# Fitting a nanobody to a DUF6318 protein

The starting design was a nanobody with no well-defined position on its target, a DUF6318 family protein from Actinomyces bovis (possibly a single domain of it). All structures and changes in binding described here were predicted by computation, and none was confirmed by measurement.

Target: MDDNTPQGAAKSAQYFLKLYTYAFATGDTSQLAAMSDDECVFCNSVIGNVKQVHDPGGWADHWDFEIESTRYGKPENGEDYLIIEFTLTNPGTLLYQADGTSKQTDAEANQTLRISLAYASGRWTVRGGGNVK

Starting nanobody: QVQLVETGGGLVQAGGSLRLSCAASGSIFSINNVGWFRQAPGKEREFVATITWFPGITYYADSVKGRFTISRDNGKNMVYLQMHSLKPEDTAIYYCAAARYPAIGSAEEYDYWGQGTQVTVSS

Backbone model:
């Protein structure tokens, strides 16, 4: 969704979440990074965590965030980014280690995830994110 | 800015249990890891445990593995340290810390720190 609208930003944020889980499942962070600003600390931390799982030979089973509602807002300080706030369920996943053992992560409902995005050159780029109220 | 507030410290007898809580607040769009460190009198600050953002990967110091459990409630921006089988050598000030980048046991990798909560384990 490349429209310079809140709906376009929301679709871009949903796609970012797809790339998030894809990266943990496959170890391929290239598409996530391409959608992320170089200064996005949240984005870089996700990439680093994927590498910490995958470099020794681990991975996560594929999962999807279950989005229940979406809100949007602009920052009050007049900055030029848009915030997409998801209410979602994280159903959990299996984390495998290199030795083939696995650990089930907990499912959590009613989670709030905020993603900030900036529009430039015909597309939305993720600038930040986090689970803060 | 990010604010971290620890609660749940206190006095407990050896073999007992205690649960520490860490509340995070402020403009926190970039937190990757939240962890616990501790510092005993006259000793350097040492790593206890850390937990990542989704999917919540946990790491522990060898000295606490099997006795302590770190967990996270992302909906409330809370991180917990459940401590069991406490020993006098667990006596310390316990600090909650948050890192913007991937971090495990190195305190210098953590950007934000709470004021700490005292845990005292009597024999």
């Amino acid at each position: 969704m490349d429209d310079n609208t809140p709906q376009g930003a929301a679709k871009s944020a949903q796609y970012f979440l797809k790339l998030y889980t894809y990266a943990f499942a496959t170890g391929d962070t290239s598409q996530l990074a391409a959608m992320s600003d170089d200064e996005c600390v949240f984005c870089n931390s996700v990439i680093g965590n994927v590498k910490q799982v995958h470099d020794p030979g681990g991975w996560a089973d594929h999962w999807d965030f279950e989005i229940e509602s979406t809100r949007y807002g602009k920052p009050e300080n007049g900055e030029d980014y848009l915030i997409i706030e998801f209410t979602l369920t994280n159903p959990g996943t299996l984390l495998y280690q290199a030795d083939g053992t696995s650990k089930q992560t907990d499912a959590e409902a009613n989670q709030t995830l905020r993603i900030s995005l900036a529009y430039a050159s015909g597309r939305w780029t993720v600038r930040g994110g986090g689970n803060v109220k | 800015q990010v604010q971290l507030v620890e609660t749940g410290g206190g006095l407990v007898q050896a073999g007992g249990s205690l649960r520490l809580s860490c509340a995070a607040s402020g403009s926190i769009f970039s937190i990757n890891n939240v962890g616990w460190f501790r510092q005993a009198p006259g000793k350097e600050r040492e790593f206890v445990a850390t937990i990542t953002w989704f999917p919540g990967i946990t790491y522990y110091a060898d000295s606490v593995k099997g006795r302590f459990t770190i967990s996270r409630d992302n909906g409330k921006n809370m991180v917990y340290l459940q401590m069991h089988s406490l020993k006098p050598e667990d006596t310390a000030i316990y600090y909650c810390a948050a890192a913007r980048y991937p971090a495990i046991g190195s305190a210098e990798e953590y950007d934000y720190w709470g004021q700490g909560t005292q845990v005292t384990v009597s024999s």

Residues are numbered sequentially along each chain, not by an antibody scheme. Mutations always refer to the binder.

## The CDR1 and CDR2 loops

Predicted affinity after p.Phe29Thr stood below that of the running best, at this point the starting design. A small polar side chain replaced an aromatic one in CDR1, but neither version had a reliable pose to explain the drop.

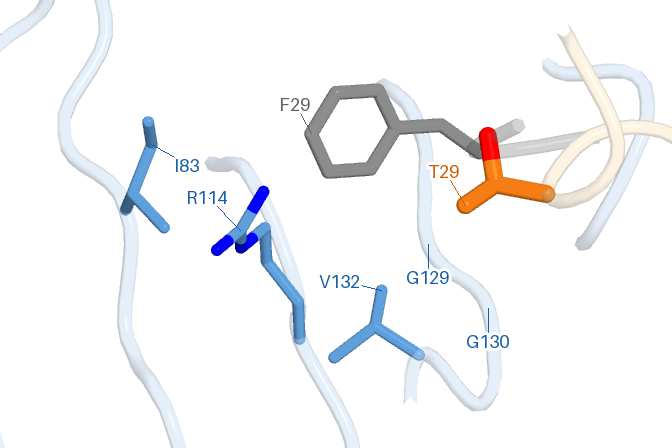
Close-up of p.Phe29Thr near target Ile83, Arg114 and Val132, with the old side chain gray, the new one orange and target residues blue. Only one of the repeated predictions is pictured each time, with dashes for its possible hydrogen bonds; the text follows the consensus of the predictions, so the two can differ.

The p.Asn32Arg/p.Ile57Phe mutant was expected to lose affinity. It added a positive charge to CDR1 and a ring to CDR2. The pose remained uncertain, and the two effects could not be separated.

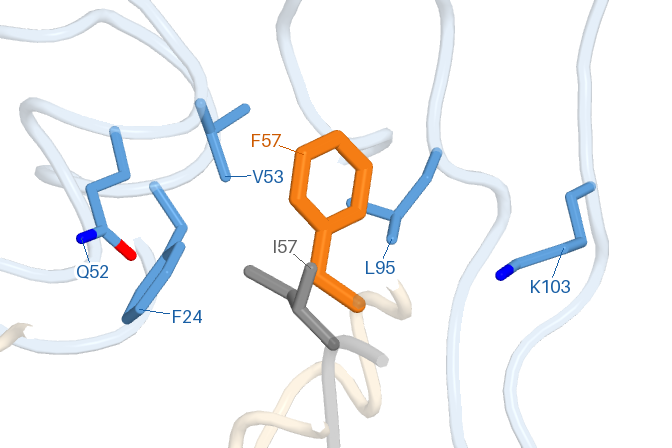
The p.Ile57Phe site with target Phe24, Val53 and Leu95.

Given p.Pro55Lys/p.Ile57Lys, the binder was predicted to bind worse. Two nonpolar CDR2 residues became long and charged, again without yielding dependable contacts.

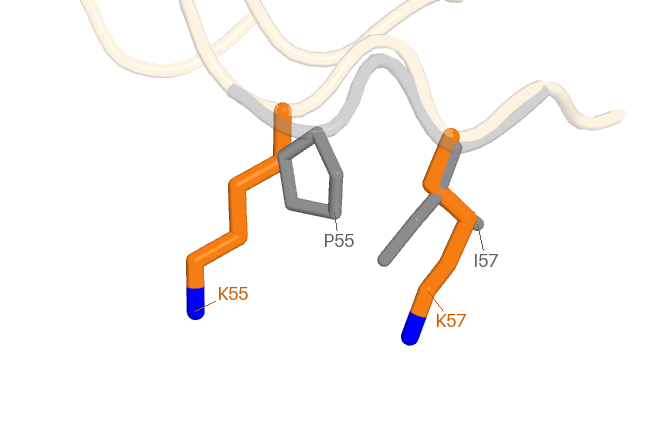
The p.Pro55Lys/p.Ile57Lys sites, with the old binder laid onto the new pose and no target residue near enough to draw.

The p.Phe29Leu mutant's modelled binding was judged about equivalent to that of the running best. Leucine kept the hydrophobic character that threonine had given up, a possible reason for the difference, though the pose was still unresolved. The starting design stayed in place.

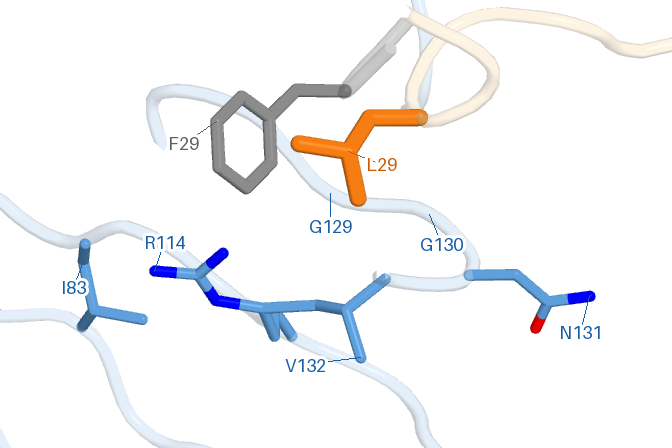
Close-up of p.Phe29Leu near target Ile83, Arg114 and Val132.

## The CDR2 tip and neighbouring loops

Predicted binding was greatly improved in p.Phe54Asn, and a credible pose appeared. In CDR2, Asn54 hydrogen-bonded to target Asn90 and Gln111, lay against Phe65, and used its backbone to bond with Tyr20. A compact amide can donate and accept hydrogen bonds, which probably suited this partly polar site better than a bulky ring. This mutant became the running best.

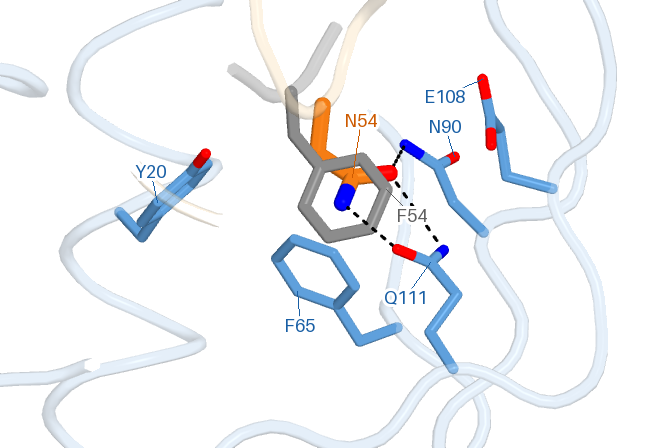
Close-up of p.Phe54Asn among target Tyr20, Phe65, Asn90 and Gln111.

Computed affinity after p.Asn54Phe/p.Arg100Thr fell far below that of the running best. The pose became unreliable, taking with it Asn54's hydrogen bonds and the contact between CDR3's Arg100 and target Val41. Restoring phenylalanine could plausibly account for this, although the threonine's share was unknown.

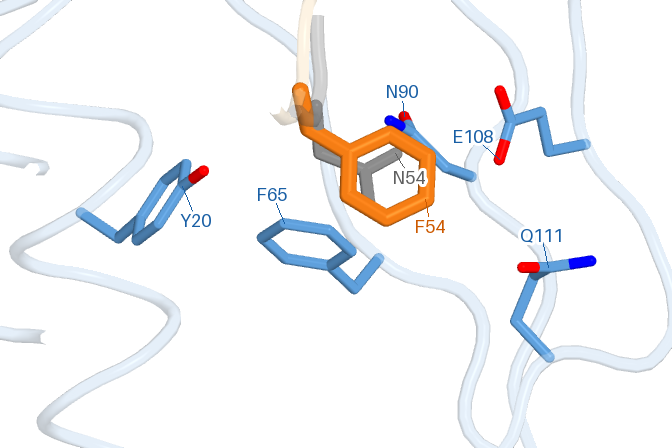
The p.Asn54Phe site with target Tyr20, Asn90 and Gln111.

The p.Gly26Asp/p.Asn54Phe mutant was expected to lose a great deal of affinity. Gly26 in CDR1 had only grazed target Asn131, so aspartate had little direct contact to disrupt. The pose again dissolved with phenylalanine at 54, reinforcing the case for keeping asparagine.

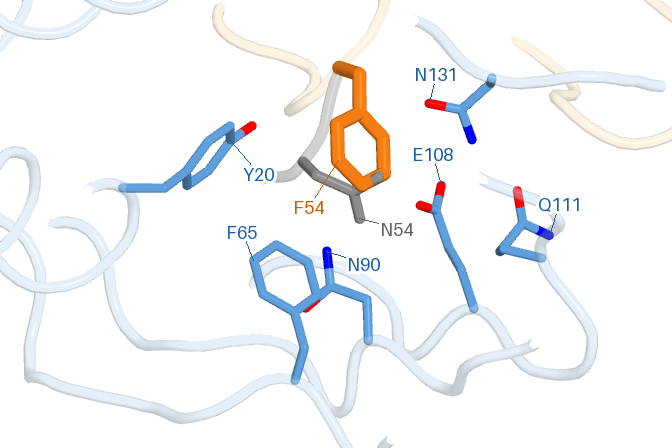
The p.Asn54Phe site with target Phe65, Asn90, Gln111 and Asn131.

With p.Ile28Thr, the binder was predicted to bind better. Neither residue at this CDR1 position held a steady contact with the target, but its neighbours gained some. Binder Ile31 now rested on target Val132 and bonded through its backbone to Asn131, while binder Asn32 bonded to target Ser45. Framework Asn74 lost a hydrogen bond to target Glu108. The smaller, polar threonine may have let the loop settle differently, and it was carried forward.

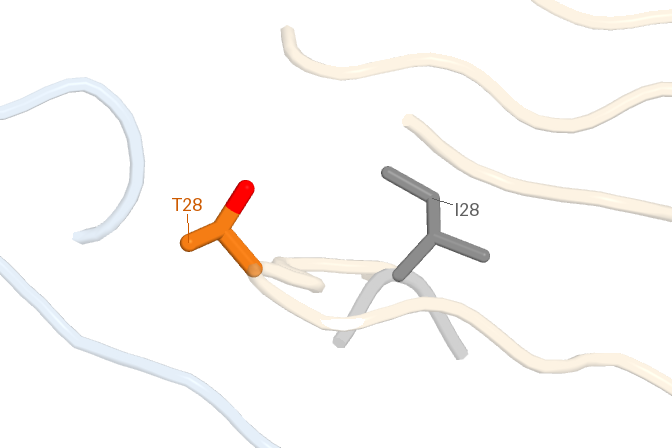
The p.Ile28Thr site, with the old binder laid onto the new pose and no target residue within drawing range.

The p.Pro55Met mutant's computed binding was judged far worse. Pro55 had nestled among target Phe24, Trp63, Thr93 and Thr105, whereas methionine left no trustworthy pose. Both are nonpolar, so proline's compact ring or its restraint of the backbone probably mattered.

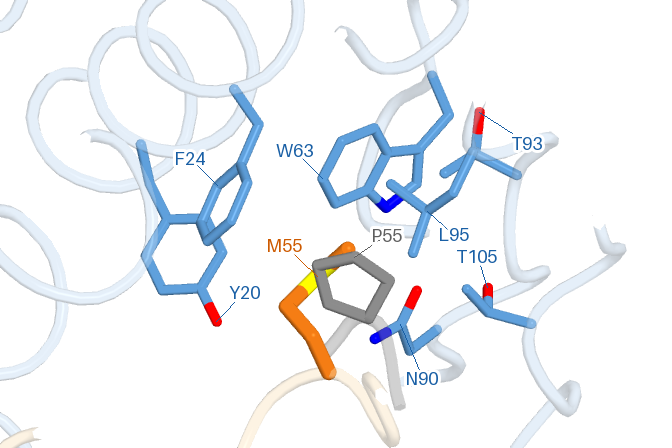
Close-up of p.Pro55Met with target Phe24, Trp63, Thr93 and Thr105.

Modelled binding was severely impaired in p.Pro55Ile/p.Arg100Asp. The same proline pocket and Arg100's contact with target Val41 were lost as the pose became uncertain. The result fitted a need for proline, but the charge reversal at 100 could also have contributed.

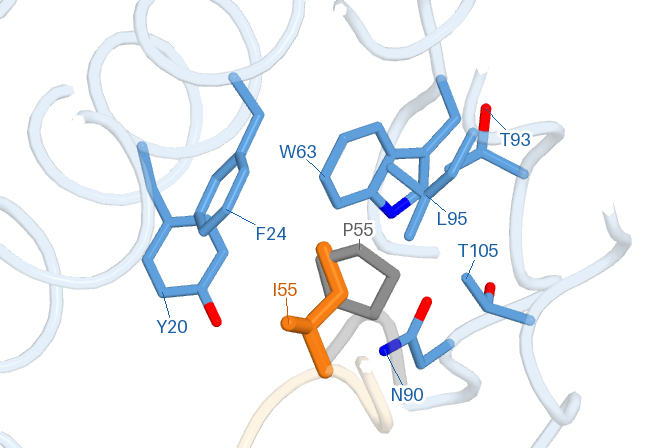
The p.Pro55Ile site with target Phe24, Trp63 and Leu95.

## CDR1 and CDR3 along the target helix

Predicted affinity after p.Ser30Phe/p.Ile104Arg stood far above that of the running best. In CDR1, Ser30 had only brushed target Phe42, Gly129 and Asn131, while Phe30 pressed against Phe42, Ser45 and Asn131. In CDR3, Arg104 made less contact with target Gln52 than isoleucine had. Binder Asn33 lost its hydrogen bond to target Asn49, and binder Trp53 lost its backbone bond to target Tyr20 and its contact with Phe42.

The larger surface covered by the new ring was an appealing explanation, but neither mutation was tested alone. Both entered the running best.

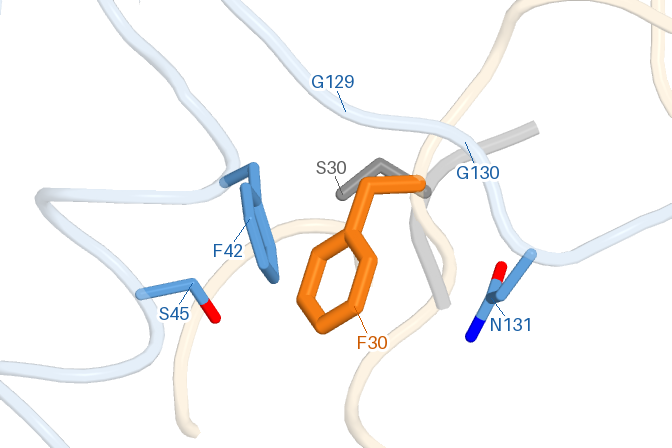
The p.Ser30Phe site with target Phe42, Ser45 and Asn131.

The p.Arg100Tyr mutant was expected to keep roughly the same affinity and was not adopted. Arg100 by now bonded to target Ser45 through its backbone. Tyrosine preserved that bond and added contact with Val41, suggesting that the main chain mattered more here than the positive charge.

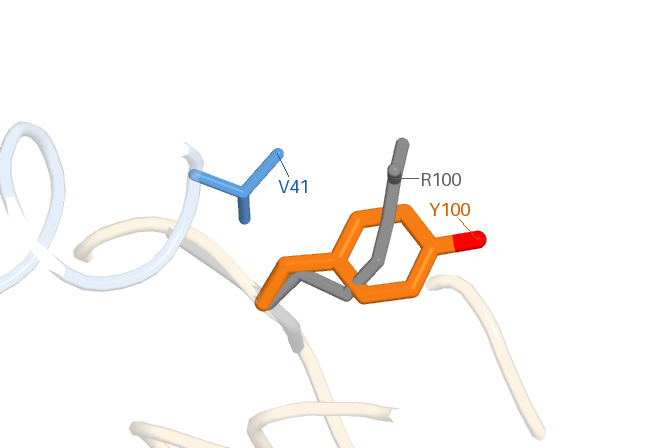
Close-up of p.Arg100Tyr beside target Val41.

Given p.Ile31Lys/p.Pro102Asn, the binder was predicted to bind much worse. Lys31 traded isoleucine's contacts with target Asn131 and Val132 for contacts with Phe42 and Gly130 and a hydrogen bond to Thr112's backbone. In CDR3, Pro102 had lain across target Ser45, Gly48 and Asn49, but asparagine kept only Gly48.

Binder Trp53 regained its bond to target Tyr20. However, binder Phe29 lost its backbone pairing with target Asn131, and both Phe30 and Arg100 let go of target Ser45. Two loops seemed to have been disturbed, and either mutation could have been responsible.

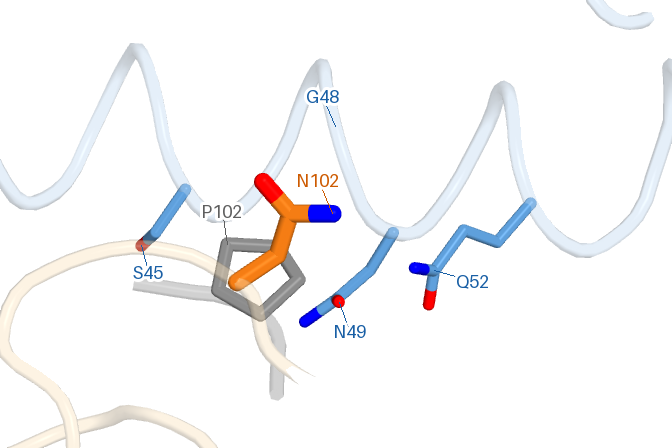
The p.Pro102Asn site with target Ser45, Gly48 and Asn49.

The p.Tyr101Gly/p.Arg104Ile mutant's modelled binding was judged worse. Tyr101 in CDR3 had covered target Val41 and Ser45, while glycine scarcely reached Ser45. Ile104 recovered its contact with target Gln52 and binder Arg100 met target Val41, but binder Phe30 lost Ser45. Removing the ring probably cost useful packing, though the reversion at 104 could also have mattered.

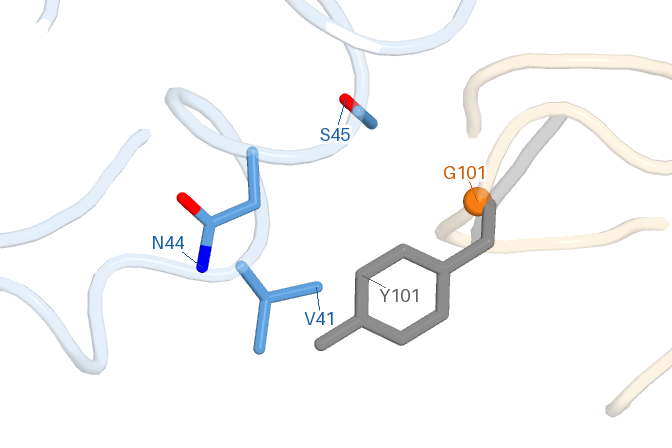
The p.Tyr101Gly site with target Val41, Asn44 and Ser45.

## Side-chain packing in CDR2 and CDR1

Predicted binding was badly impaired in p.Ile57Asp. Ile57 had leaned on target Val53, and with aspartate the pose was no longer reliable. A carboxylate is costly to remove from water, which likely made it a poor partner for this hydrophobic spot.

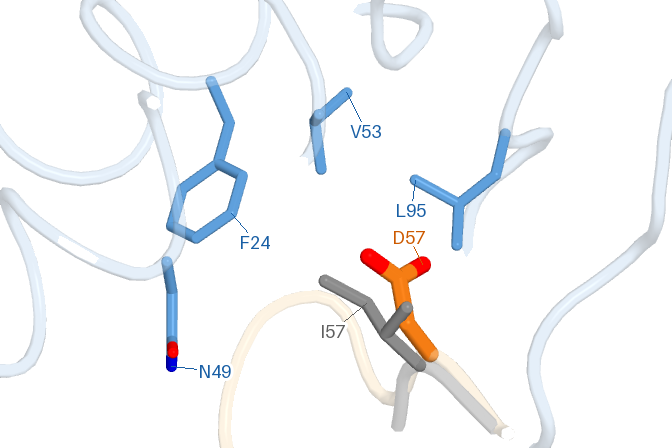
Close-up of p.Ile57Asp near target Phe24, Val53 and Leu95, with the mutant laid onto the earlier design's pose.

Computed affinity after p.Phe30Tyr stood about level with that of the running best, which was retained. Tyrosine touched the same target residues, Phe42, Ser45 and Asn131, and binder Phe29 added a backbone pairing with target Val132. The site apparently accepted either ring, with no clear benefit from the hydroxyl.

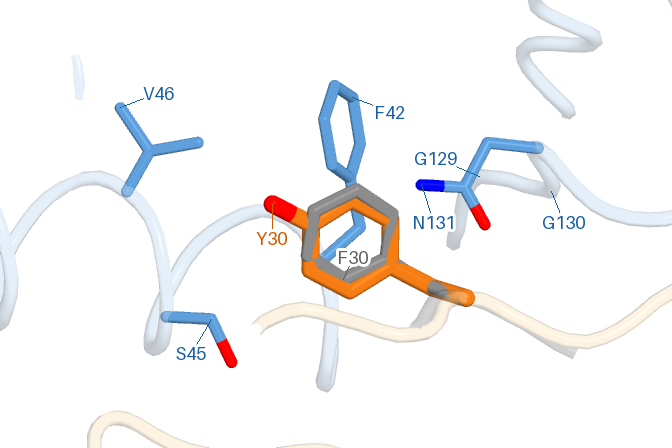
Close-up of p.Phe30Tyr with target Phe42, Ser45 and Asn131.

The p.Pro55Phe mutant was expected to lose a large amount of affinity. Proline had sat against target Phe24, Trp63, Leu95 and Thr105, and phenylalanine gave no dependable pose despite those aromatic neighbours. As with methionine, hydrophobicity seemed unable to replace proline's shape.

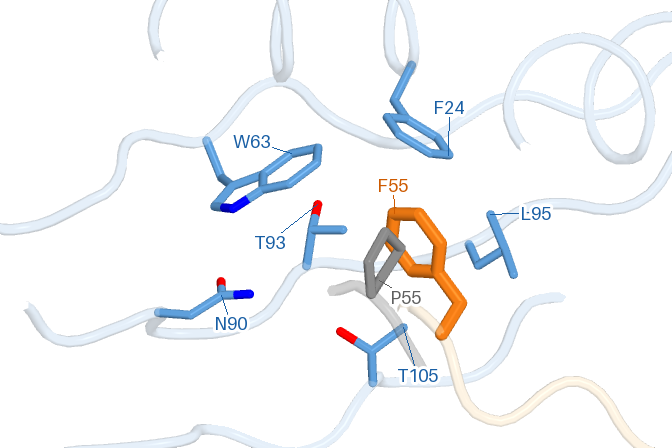
Close-up of p.Pro55Phe with target Phe24, Trp63, Leu95 and Thr105.

## What this target wants

The best design overall carried p.Ile28Thr/p.Ser30Phe/p.Phe54Asn/p.Ile104Arg. It had a confidently modelled interface and was predicted to bind far better than the start.

Final nanobody: QVQLVETGGGLVQAGGSLRLSCAASGSTFFINNVGWFRQAPGKEREFVATITWNPGITYYADSVKGRFTISRDNGKNMVYLQMHSLKPEDTAIYYCAAARYPARGSAEEYDYWGQGTQVTVSS

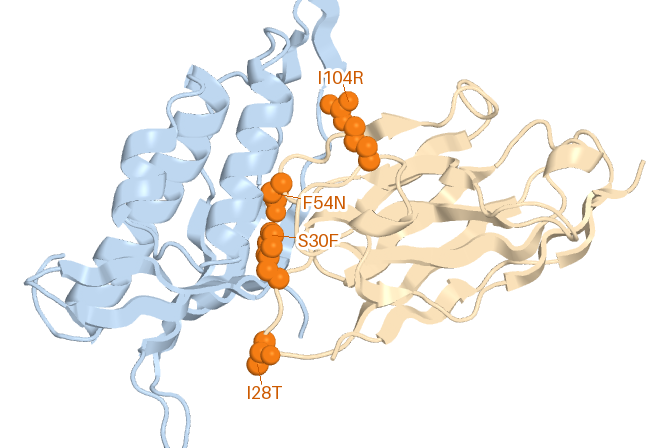
The final complex, with the target pale blue, the binder pale orange and side chains that differ from the start as orange spheres.

In CDR2, the predictions favored asparagine at 54 to bond with target Asn90 and Gln111, proline at 55 against target Phe24 and Trp63, and isoleucine at 57 on target Val53. Binder Trp53 supported these by resting on target Tyr20, Leu113 and Asn131, though it was never varied.

In CDR1, they favored threonine over isoleucine at 28 and accepted phenylalanine or tyrosine at 30, against target Phe42. The backbones of binder Phe29 and Ile31 held target Asn131. In CDR3, Tyr101 and Pro102 covered the helix around target Ser45, and position 100 tolerated arginine or tyrosine. The evidence for Ile31, Tyr101, Pro102 and Arg104 came only from paired mutations.

The predictions argued most clearly against phenylalanine at 54, larger hydrophobic residues in place of Pro55, and aspartate at 57. More tentatively, they discouraged stripping away the side chains that covered the helix.